# Side-chain changes in a nanobody designed against a halobacterial output domain-containing protein

The target is a halobacterial output domain-containing protein from the Rhizobium/Agrobacterium group.

Target sequence: MINPREQVISCFNERGSVVTIIKAMRKPDPDAVDEAPLTVIYYTVDGYLVELLPDGNFEIVLTREKLTRAK

Starting nanobody, numbered sequentially along the chain: QVQLVESGGGLVQAGGSLRLSCTASGRTSSVFRMAWFRQAPGKEREFLATVDIDLGTTYYMDSVKGRFTISRDKGKNTVYLQMDSLKPEDTAVYYCTALSLARTFSRYWGQGTQVTVSS

This is the structural model for those sequences.
């Protein structure tokens, strides 16, 4: 399913295991009127917040574990 | 605050089916995703499946794909896990989770419901 507000991204952790993350575009306050811009958030499918790094890779915020985007 | 209550666990014979439910209450407007995990005795907690409450999109781990189906009700406060073709190795405590995004990103857990699959 193609959805412009959600994208599934495959990554590898530092041990070489697959970690799947979701890129989602969401309003910061779901009750807000439509003037608020959508915010991009990344998180693992099992529910850990992820940060996009300047080099285009990712990091799990809680553990600081690096995630390398698979092509 | 979000509270989650699982139900529908029990004893079932191998090859059978069971349907779990999880109802969210409290500040549910900020909940955007719900998921199911399980934990068998002596094992680490295992993620199984997740559904986006608004979009209805799903993701499954390969270990349960084709046997388990996650779904949501129209009100977005309840999610289900339909479990078919159950095996003794599916025996575990099953947990519901919810992801919330308001001012912060938060993850909430239910208390769990026991599923026991007899051979």
């Amino acid at each position: 399913m193609i959805n412009p507000r959600e994208q599934v991204i495959s990554c590898f952790n530092e041990r070489g295991s697959v970690v799947t993350i979701i890129k989602a575009m969401r309003k910061p306050d779901p009750d807000a009127v439509d003037e608020a811009p959508l915010t991009v958030i990344y998180y693992t499918v099992d529910g850990y917040l992820v940060e996009l790094l300047p080099d285009g890779n990712f990091e799990i915020v809680l553990t600081r574990e690096k995630l390398t985007r698979a092509k | 605050q979000v509270q989650l209550v699982e139900s529908g666990g029990g004893l079932v014979q191998a090859g059978g089916s069971l349907r779990l439910s999880c109802t969210a209450s409290g500040r549910t407007s900020s909940v955007f995703r719900m998921a199911w995990f399980r934990q068998a005795p002596g094992k680490e907690r295992e993620f199984l499946a997740t559904v986006d409450i608004d979009l209805g999109t799903t993701y499954y781990m390969d270990s349960v794909k084709g046997r388990f189906t996650i779904s949501r009700d129209k009100g977005k406060n309840t999610v289900y896990l339909q479990m078919d073709s159950l095996k003794p190795e599916d025996t575990a405590v099953y947990y519901c989770t919810a992801l919330s995004l308001a001012r912060t990103f938060s993850r909430y857990w239910g208390q769990g419901t026991q599923v026991t699959v007899s051979s």

All structures and changes in binding described here are computational predictions rather than experimental observations.

(1) The first trial makes the change Phe105Val in the binder's CDR3, and the predicted outcome is a large loss of affinity. Phe105 lies against target Ile41, Tyr43, Gly47 and Leu49, whereas the valine variant cannot be placed reliably on the target. A short, branched side chain probably cannot cover this largely hydrophobic patch as the ring does. The starting sequence remains the working design.

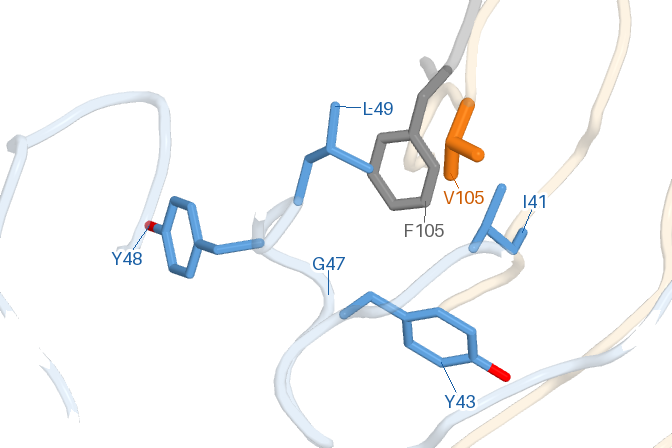
Phe105Val is shown with the old side chain in gray, the new one in orange, and target Ile41, Tyr43, Gly47, Tyr48 and Leu49 in blue. These views use one predicted model apiece and draw its polar contacts as dashes; the text goes by what most predictions agree on, which may be fewer bonds.

(2) Bearing Asp54Ala and Tyr59Ala in CDR2, the binder is predicted to bind far less strongly than the working design. Asp54 forms a salt bridge with target Arg26, while Tyr59 hydrogen-bonds to target Thr20 and rests against Thr20 and Val45. Alanine offers neither the charge nor the ring, and no dependable binding mode emerges. The two effects cannot be separated, and both changes are dropped.

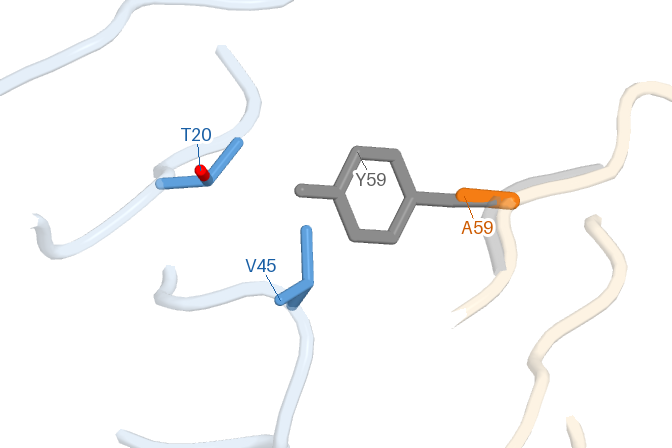
Tyr59Ala is shown with target Thr20 and Val45, the variant superimposed on the earlier design's pose.

(3) The Phe32Asp variant, altered in CDR1, shows reduced predicted binding. Phe32 contacts target Arg26 and Tyr43, whereas the aspartate pairs with target Lys27. Binder Asp54 also switches its salt bridge from Arg26 to Lys27, and binder Leu101 gains contact with Tyr43. The new charge pairs apparently do not repay the lost aromatic packing, so Phe32 stays.

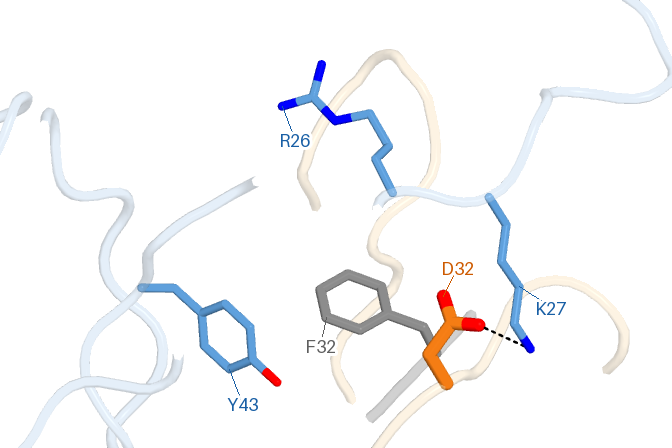
Phe32Asp is shown with target Arg26, Lys27 and Tyr43.

(4) Introduced into the working design, Phe105Arg is a large setback for predicted binding. The ring's contacts with target Ile41, Tyr43, Gly47 and Leu49 again give way to a complex that cannot be modelled with confidence. Arginine has the length that valine lacks, but its charge is probably costly to bury in this patch. Phe105 is retained.

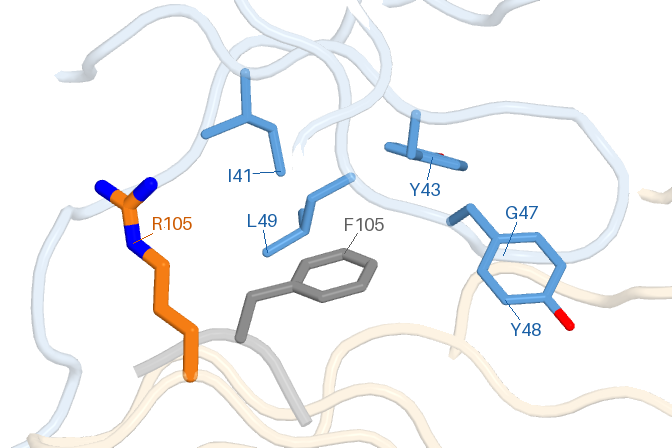
Phe105Arg is shown with target Ile41, Tyr43, Gly47, Tyr48 and Leu49.

(5) For Arg103Pro in CDR3, the predicted outcome is a gain of affinity. Neither residue makes a lasting contact with the target, so contacts do not explain the result. Proline restricts the backbone and may help hold the loop in a shape suited to binding. The change enters the working design.

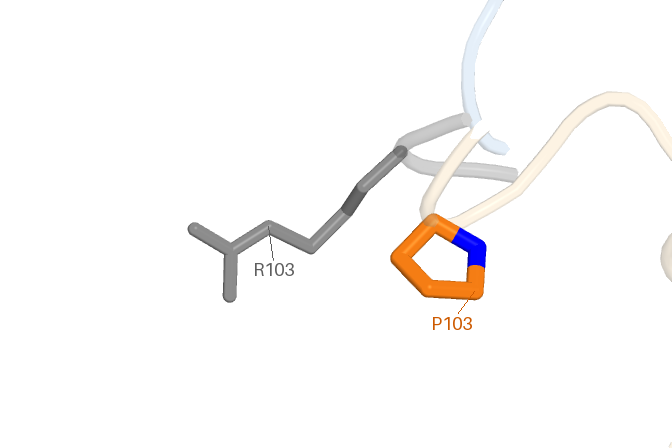
Arg103Pro is shown with no target residue near enough to be drawn.

(6) With Ser30Tyr in CDR1 and Tyr59Met in CDR2, the binder is expected to bind much less strongly. Tyr30 keeps the serine's contact with target Pro30 and adds a hydrogen bond to target Asp31, but binder Arg27 and Ser29 lose their bonds to that aspartate. Met59 lies against target Val8, Ile22 and Val45 without the tyrosine's hydrogen bond to Thr20, and binder Phe47 parts from target Asp46. The lost polar bonds may outweigh the new packing, although either change could be responsible. Neither is kept.

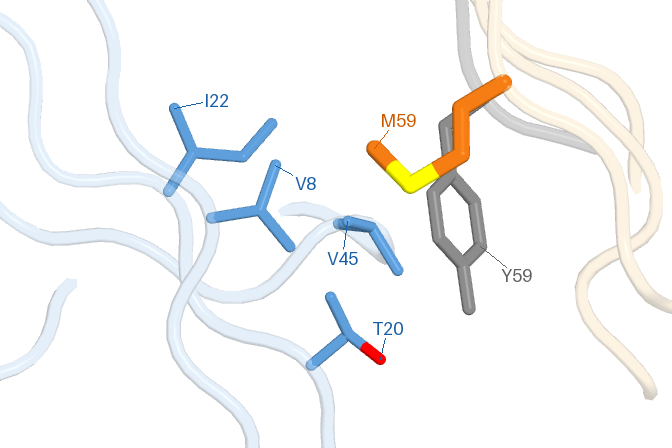
Tyr59Met is shown with target Val8, Thr20, Ile22 and Val45.

(7) The variant carrying Leu55Trp and Thr57Ser, both in CDR2, shows improved predicted binding. Leu55 only grazes target Asn3, Arg5 and Glu6, whereas tryptophan settles against Asn3 and Arg5. Ser57 preserves the threonine's hydrogen bond to Glu6. Fuller coverage of the target's N-terminal segment by the broad indole ring is a plausible explanation, but neither change is tested alone. Both join the working design.

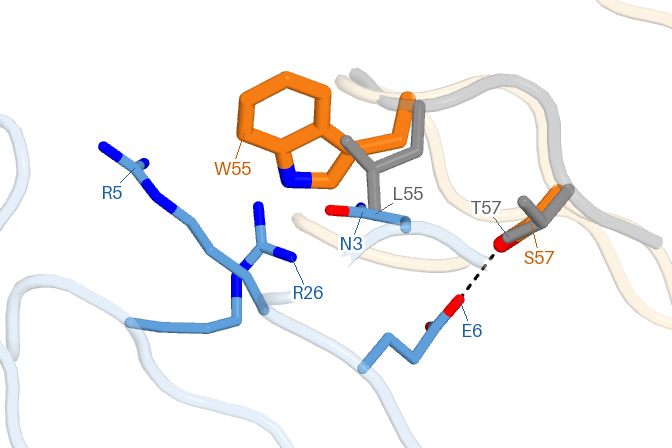
Leu55Trp and Thr57Ser are shown with target Asn3, Arg5, Glu6 and Arg26.

(8) Introduced together, Ser30Leu and Trp55Lys are a large setback for computed binding. Leu30 touches target Pro30 as serine does. Lys55 gives up the packing against target Asn3 and Arg5 and brings a positive charge near Arg5, which probably repels it. Elsewhere, binder Ser29, Phe32 and Phe47 lose contacts while Arg33 and Tyr59 gain others, so the cost may extend beyond position 55. The pair is discarded.

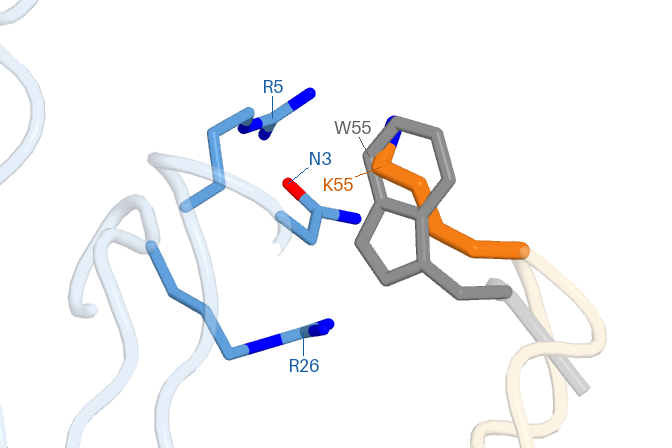
Trp55Lys is shown with target Asn3, Arg5 and Arg26.

(9) For Arg33Met in CDR1 combined with Asp52Tyr in CDR2, the prediction is a large loss of affinity. Arg33 forms a salt bridge with target Glu6 and both hydrogen-bonds to and lies against target Tyr43. Asp52 sits near the like charge of Glu6 but pairs with target Arg26. With both binder charges removed, no reliable bound arrangement is found. Any relief of repulsion seems too small to offset the lost bonds or the added bulk, and the working design stands.

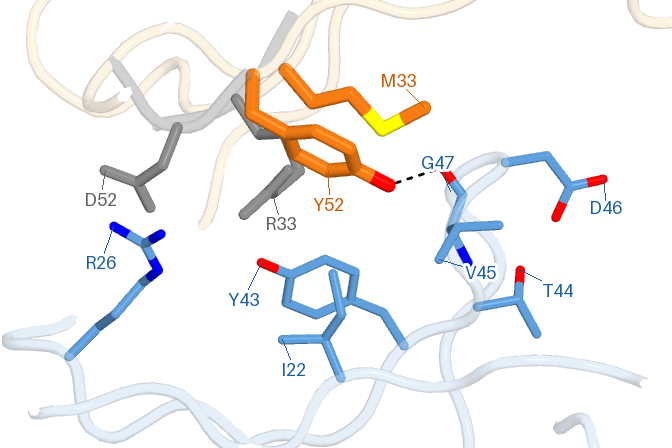
Asp52Tyr and Arg33Met are shown with target Ile22, Arg26 and the stretch from Tyr43 to Gly47.

(10) Bearing Ala102Pro in CDR3, the binder is predicted to bind less strongly. Ala102 rests against target Asp29, whereas proline only brushes Pro28, Asp29 and Ile41. Binder Leu101 trades target Ile41 for Pro30, binder Phe105 loses target Gly47, and binder Ser29 loses its hydrogen bond to target Asp31. A second proline beside Pro103 may constrain the loop in a way that displaces its neighbours. The change is not carried forward.

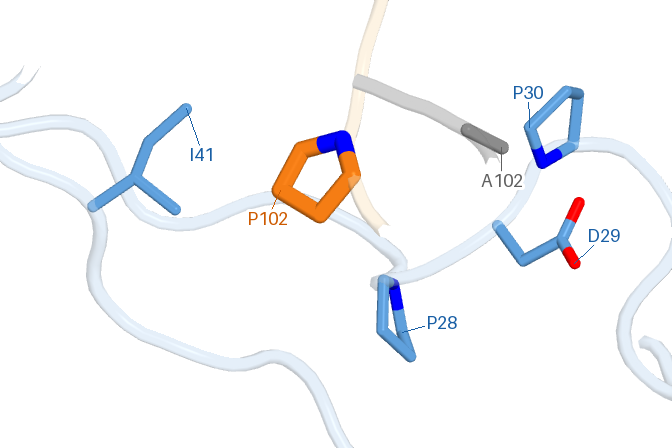
Ala102Pro is shown with target Pro28, Asp29, Pro30 and Ile41.

(11) The variant with Phe32Tyr and Trp55Asn shows greatly reduced binding in the model. Tyr32 keeps the ring's contacts with target Arg26 and Tyr43 but loses the one that Phe32 now makes with Ile41. Asn55 has no persistent partner, whereas tryptophan covers target Asn3 and Arg5. Reduced packing at either site could account for the decline, despite a new contact between binder Arg33 and target Ile22. Neither change is adopted.

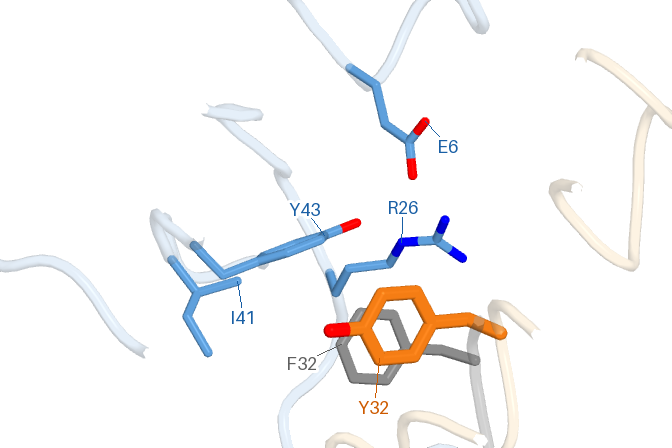
Phe32Tyr is shown with target Glu6, Arg26, Ile41 and Tyr43.

(12) Placed in the working design, Phe105Leu is a major setback for predicted binding. Phe105 at this stage contacts target Tyr43, Gly47, Tyr48 and Leu49, and leucine keeps all but Tyr48. Although binder Arg33 and Tyr59 gain some packing, Tyr59 loses its hydrogen bond to target Thr20, and binder Phe32 and Phe47 lose target Ile41 and Asp46, respectively. Taken with the valine and arginine results, this suggests that the site favors a large, flat ring and that hydrophobicity alone is insufficient. Phe105 stays.

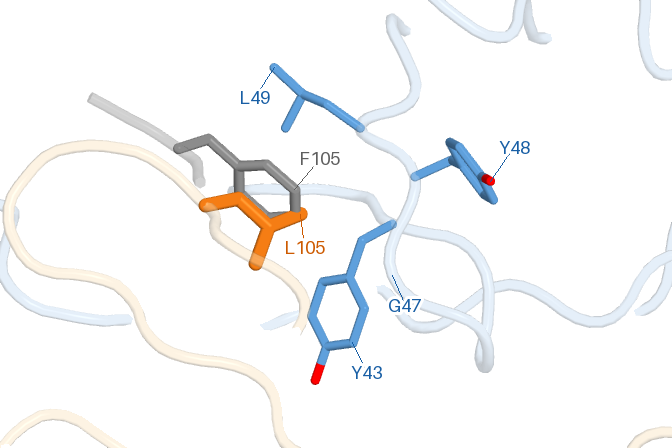
Phe105Leu is shown with target Tyr43, Gly47, Tyr48 and Leu49.

(13) For Arg27Lys in CDR1, the predicted outcome is essentially no change in affinity. Arginine forms salt bridges with target Asp29 and Asp31, while lysine pairs only with Asp31. A positive charge near this acidic loop may be enough, or these bridges may contribute little. The working design keeps Arg27.

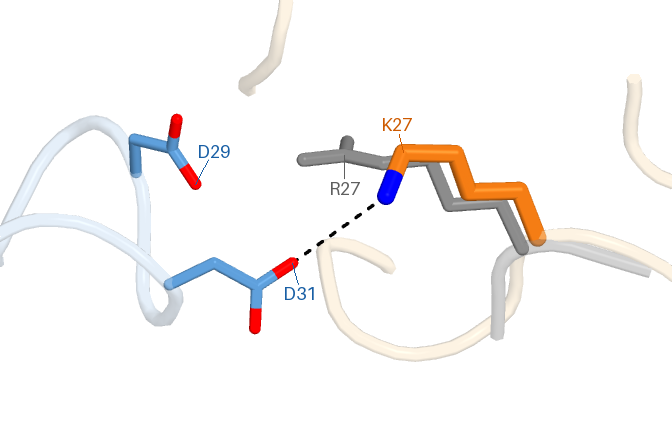
Arg27Lys is shown with target Asp29 and Asp31.

(14) Carrying Phe32Leu and Asp52His, the binder is expected to bind far less strongly. Of target Arg26, Ile41 and Tyr43, Leu32 retains only Tyr43. His52 scarcely reaches target Glu6 and lacks the aspartate's salt bridge to Arg26. Binder Asp54 also loses its bridge to Arg26, and binder Ser29 and Arg33 lose hydrogen bonds, though Arg33 gains contact with target Ile22. The pair appears to dismantle the network around Arg26 and is set aside.

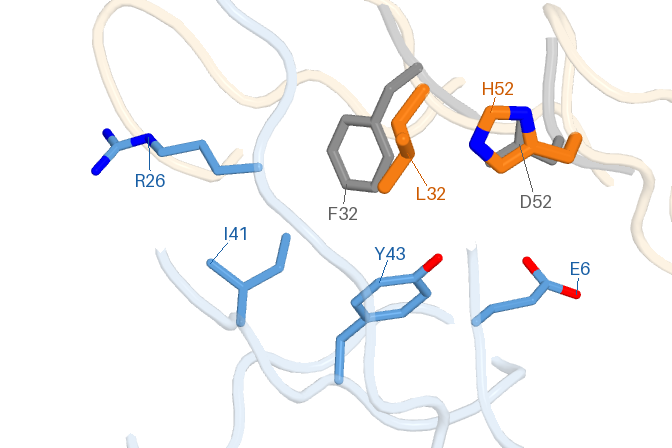
Phe32Leu and Asp52His are shown with target Glu6, Arg26, Ile41 and Tyr43.

(15) The variant with Ala102Phe and Arg107Lys, both in CDR3, shows improved computed binding. Where alanine meets only target Asp29, Phe102 spans Pro28, Asp29 and Pro30, and proline rings are generally good partners for an aromatic face. Lys107 keeps the arginine's hydrogen bond to the backbone of target Asp46 and its contact with Gly47, but gives up Tyr48. Binder Trp55 gains contact with target Glu6, while binder Ser29 loses its bond to target Asp31. The added packing may explain the gain, though neither change is isolated. Both enter the working design.

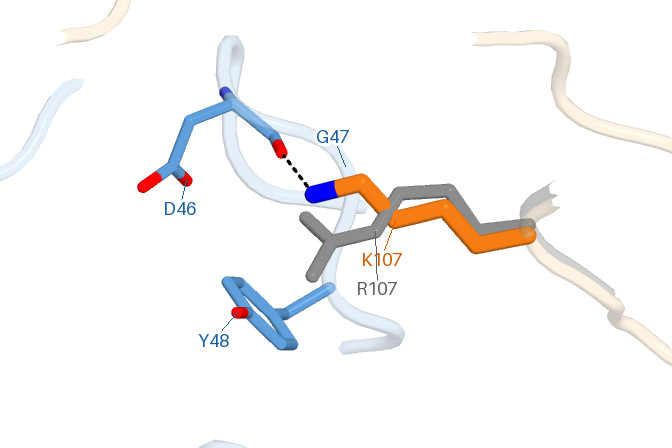
Arg107Lys is shown with target Asp46, Gly47 and Tyr48.

(16) Introduced together, Arg33Trp in CDR1 and Leu101Trp in CDR3 are a large setback for predicted binding. Trp33 lies against target Tyr43, Asp46 and Gly47 but lacks the arginine's salt bridge to Glu6 and hydrogen bond to Tyr43. Trp101 keeps the leucine's contact with target Arg26 and loses Pro28 and Ile41. Binder Trp55 exchanges target Arg5, Glu6 and Arg26 for Pro4, while binder Arg27 and Ser29 regain bonds to target Asp31. Lost charge pairing, excess bulk or both may be responsible, and the working design is unchanged.

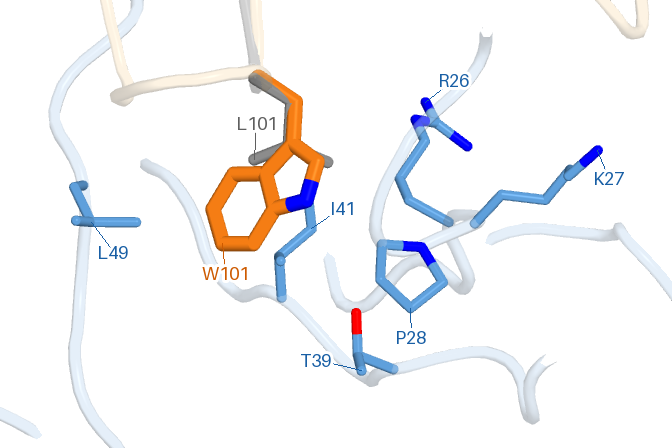
Leu101Trp is shown with target Arg26, Lys27, Pro28, Thr39, Ile41 and Leu49.

The best design overall comes from trial 15 and carries Leu55Trp, Thr57Ser, Ala102Phe, Arg103Pro and Arg107Lys. It is predicted to bind far better than the starting nanobody, and its interface is modelled with confidence.

Final sequence: QVQLVESGGGLVQAGGSLRLSCTASGRTSSVFRMAWFRQAPGKEREFLATVDIDWGSTYYMDSVKGRFTISRDKGKNTVYLQMDSLKPEDTAVYYCTALSLFPTFSKYWGQGTQVTVSS

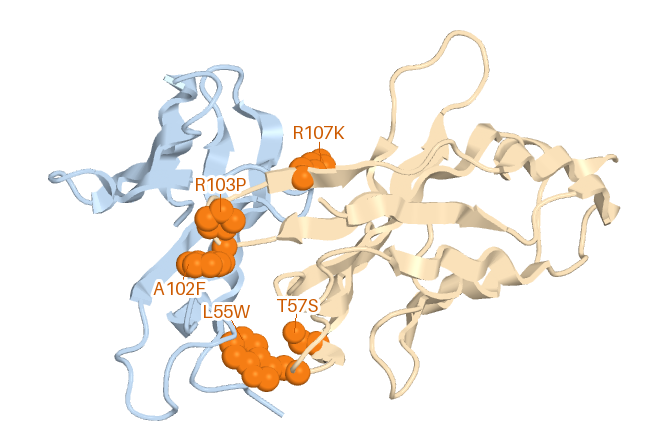
The whole final complex is shown with the target in pale blue, the binder in pale orange, and the side chains that differ from the start as orange spheres.

For this target, the predictions favor a binder that sets aromatic rings around target Tyr43 and matches the charges nearby. The clearest evidence is for phenylalanine at binder position 105, over target Tyr43, Gly47, Tyr48 and Leu49, and at position 32, against target Arg26, Ile41 and Tyr43. Paired changes suggest keeping binder Arg33 opposite target Glu6, binder Asp52 and Asp54 opposite target Arg26, and binder Tyr59 bonded to target Thr20. Binder Phe37, Phe47 and Leu99 add hydrophobic contacts but are untested.

Around this core, the predictions favor tryptophan at binder position 55, against the target's N-terminal segment, and phenylalanine at 102, along target Pro28 to Pro30. Each gain is shared with a conservative change that preserves a hydrogen bond, giving binder Ser57 and Lys107, respectively. Proline is favored at binder position 103, which makes no stable contact with the target, and either arginine or lysine serves at 27.

The binder changes to avoid, as modelled, are aliphatic or positively charged residues at 105, aspartate at 32 and proline at 102. With less certainty, because they come in pairs, the same applies to leucine or tyrosine at 32, lysine or asparagine at 55, bulky residues at 30, tryptophan at 101, and any change that sacrifices the bonds to target Glu6, Thr20 or Arg26.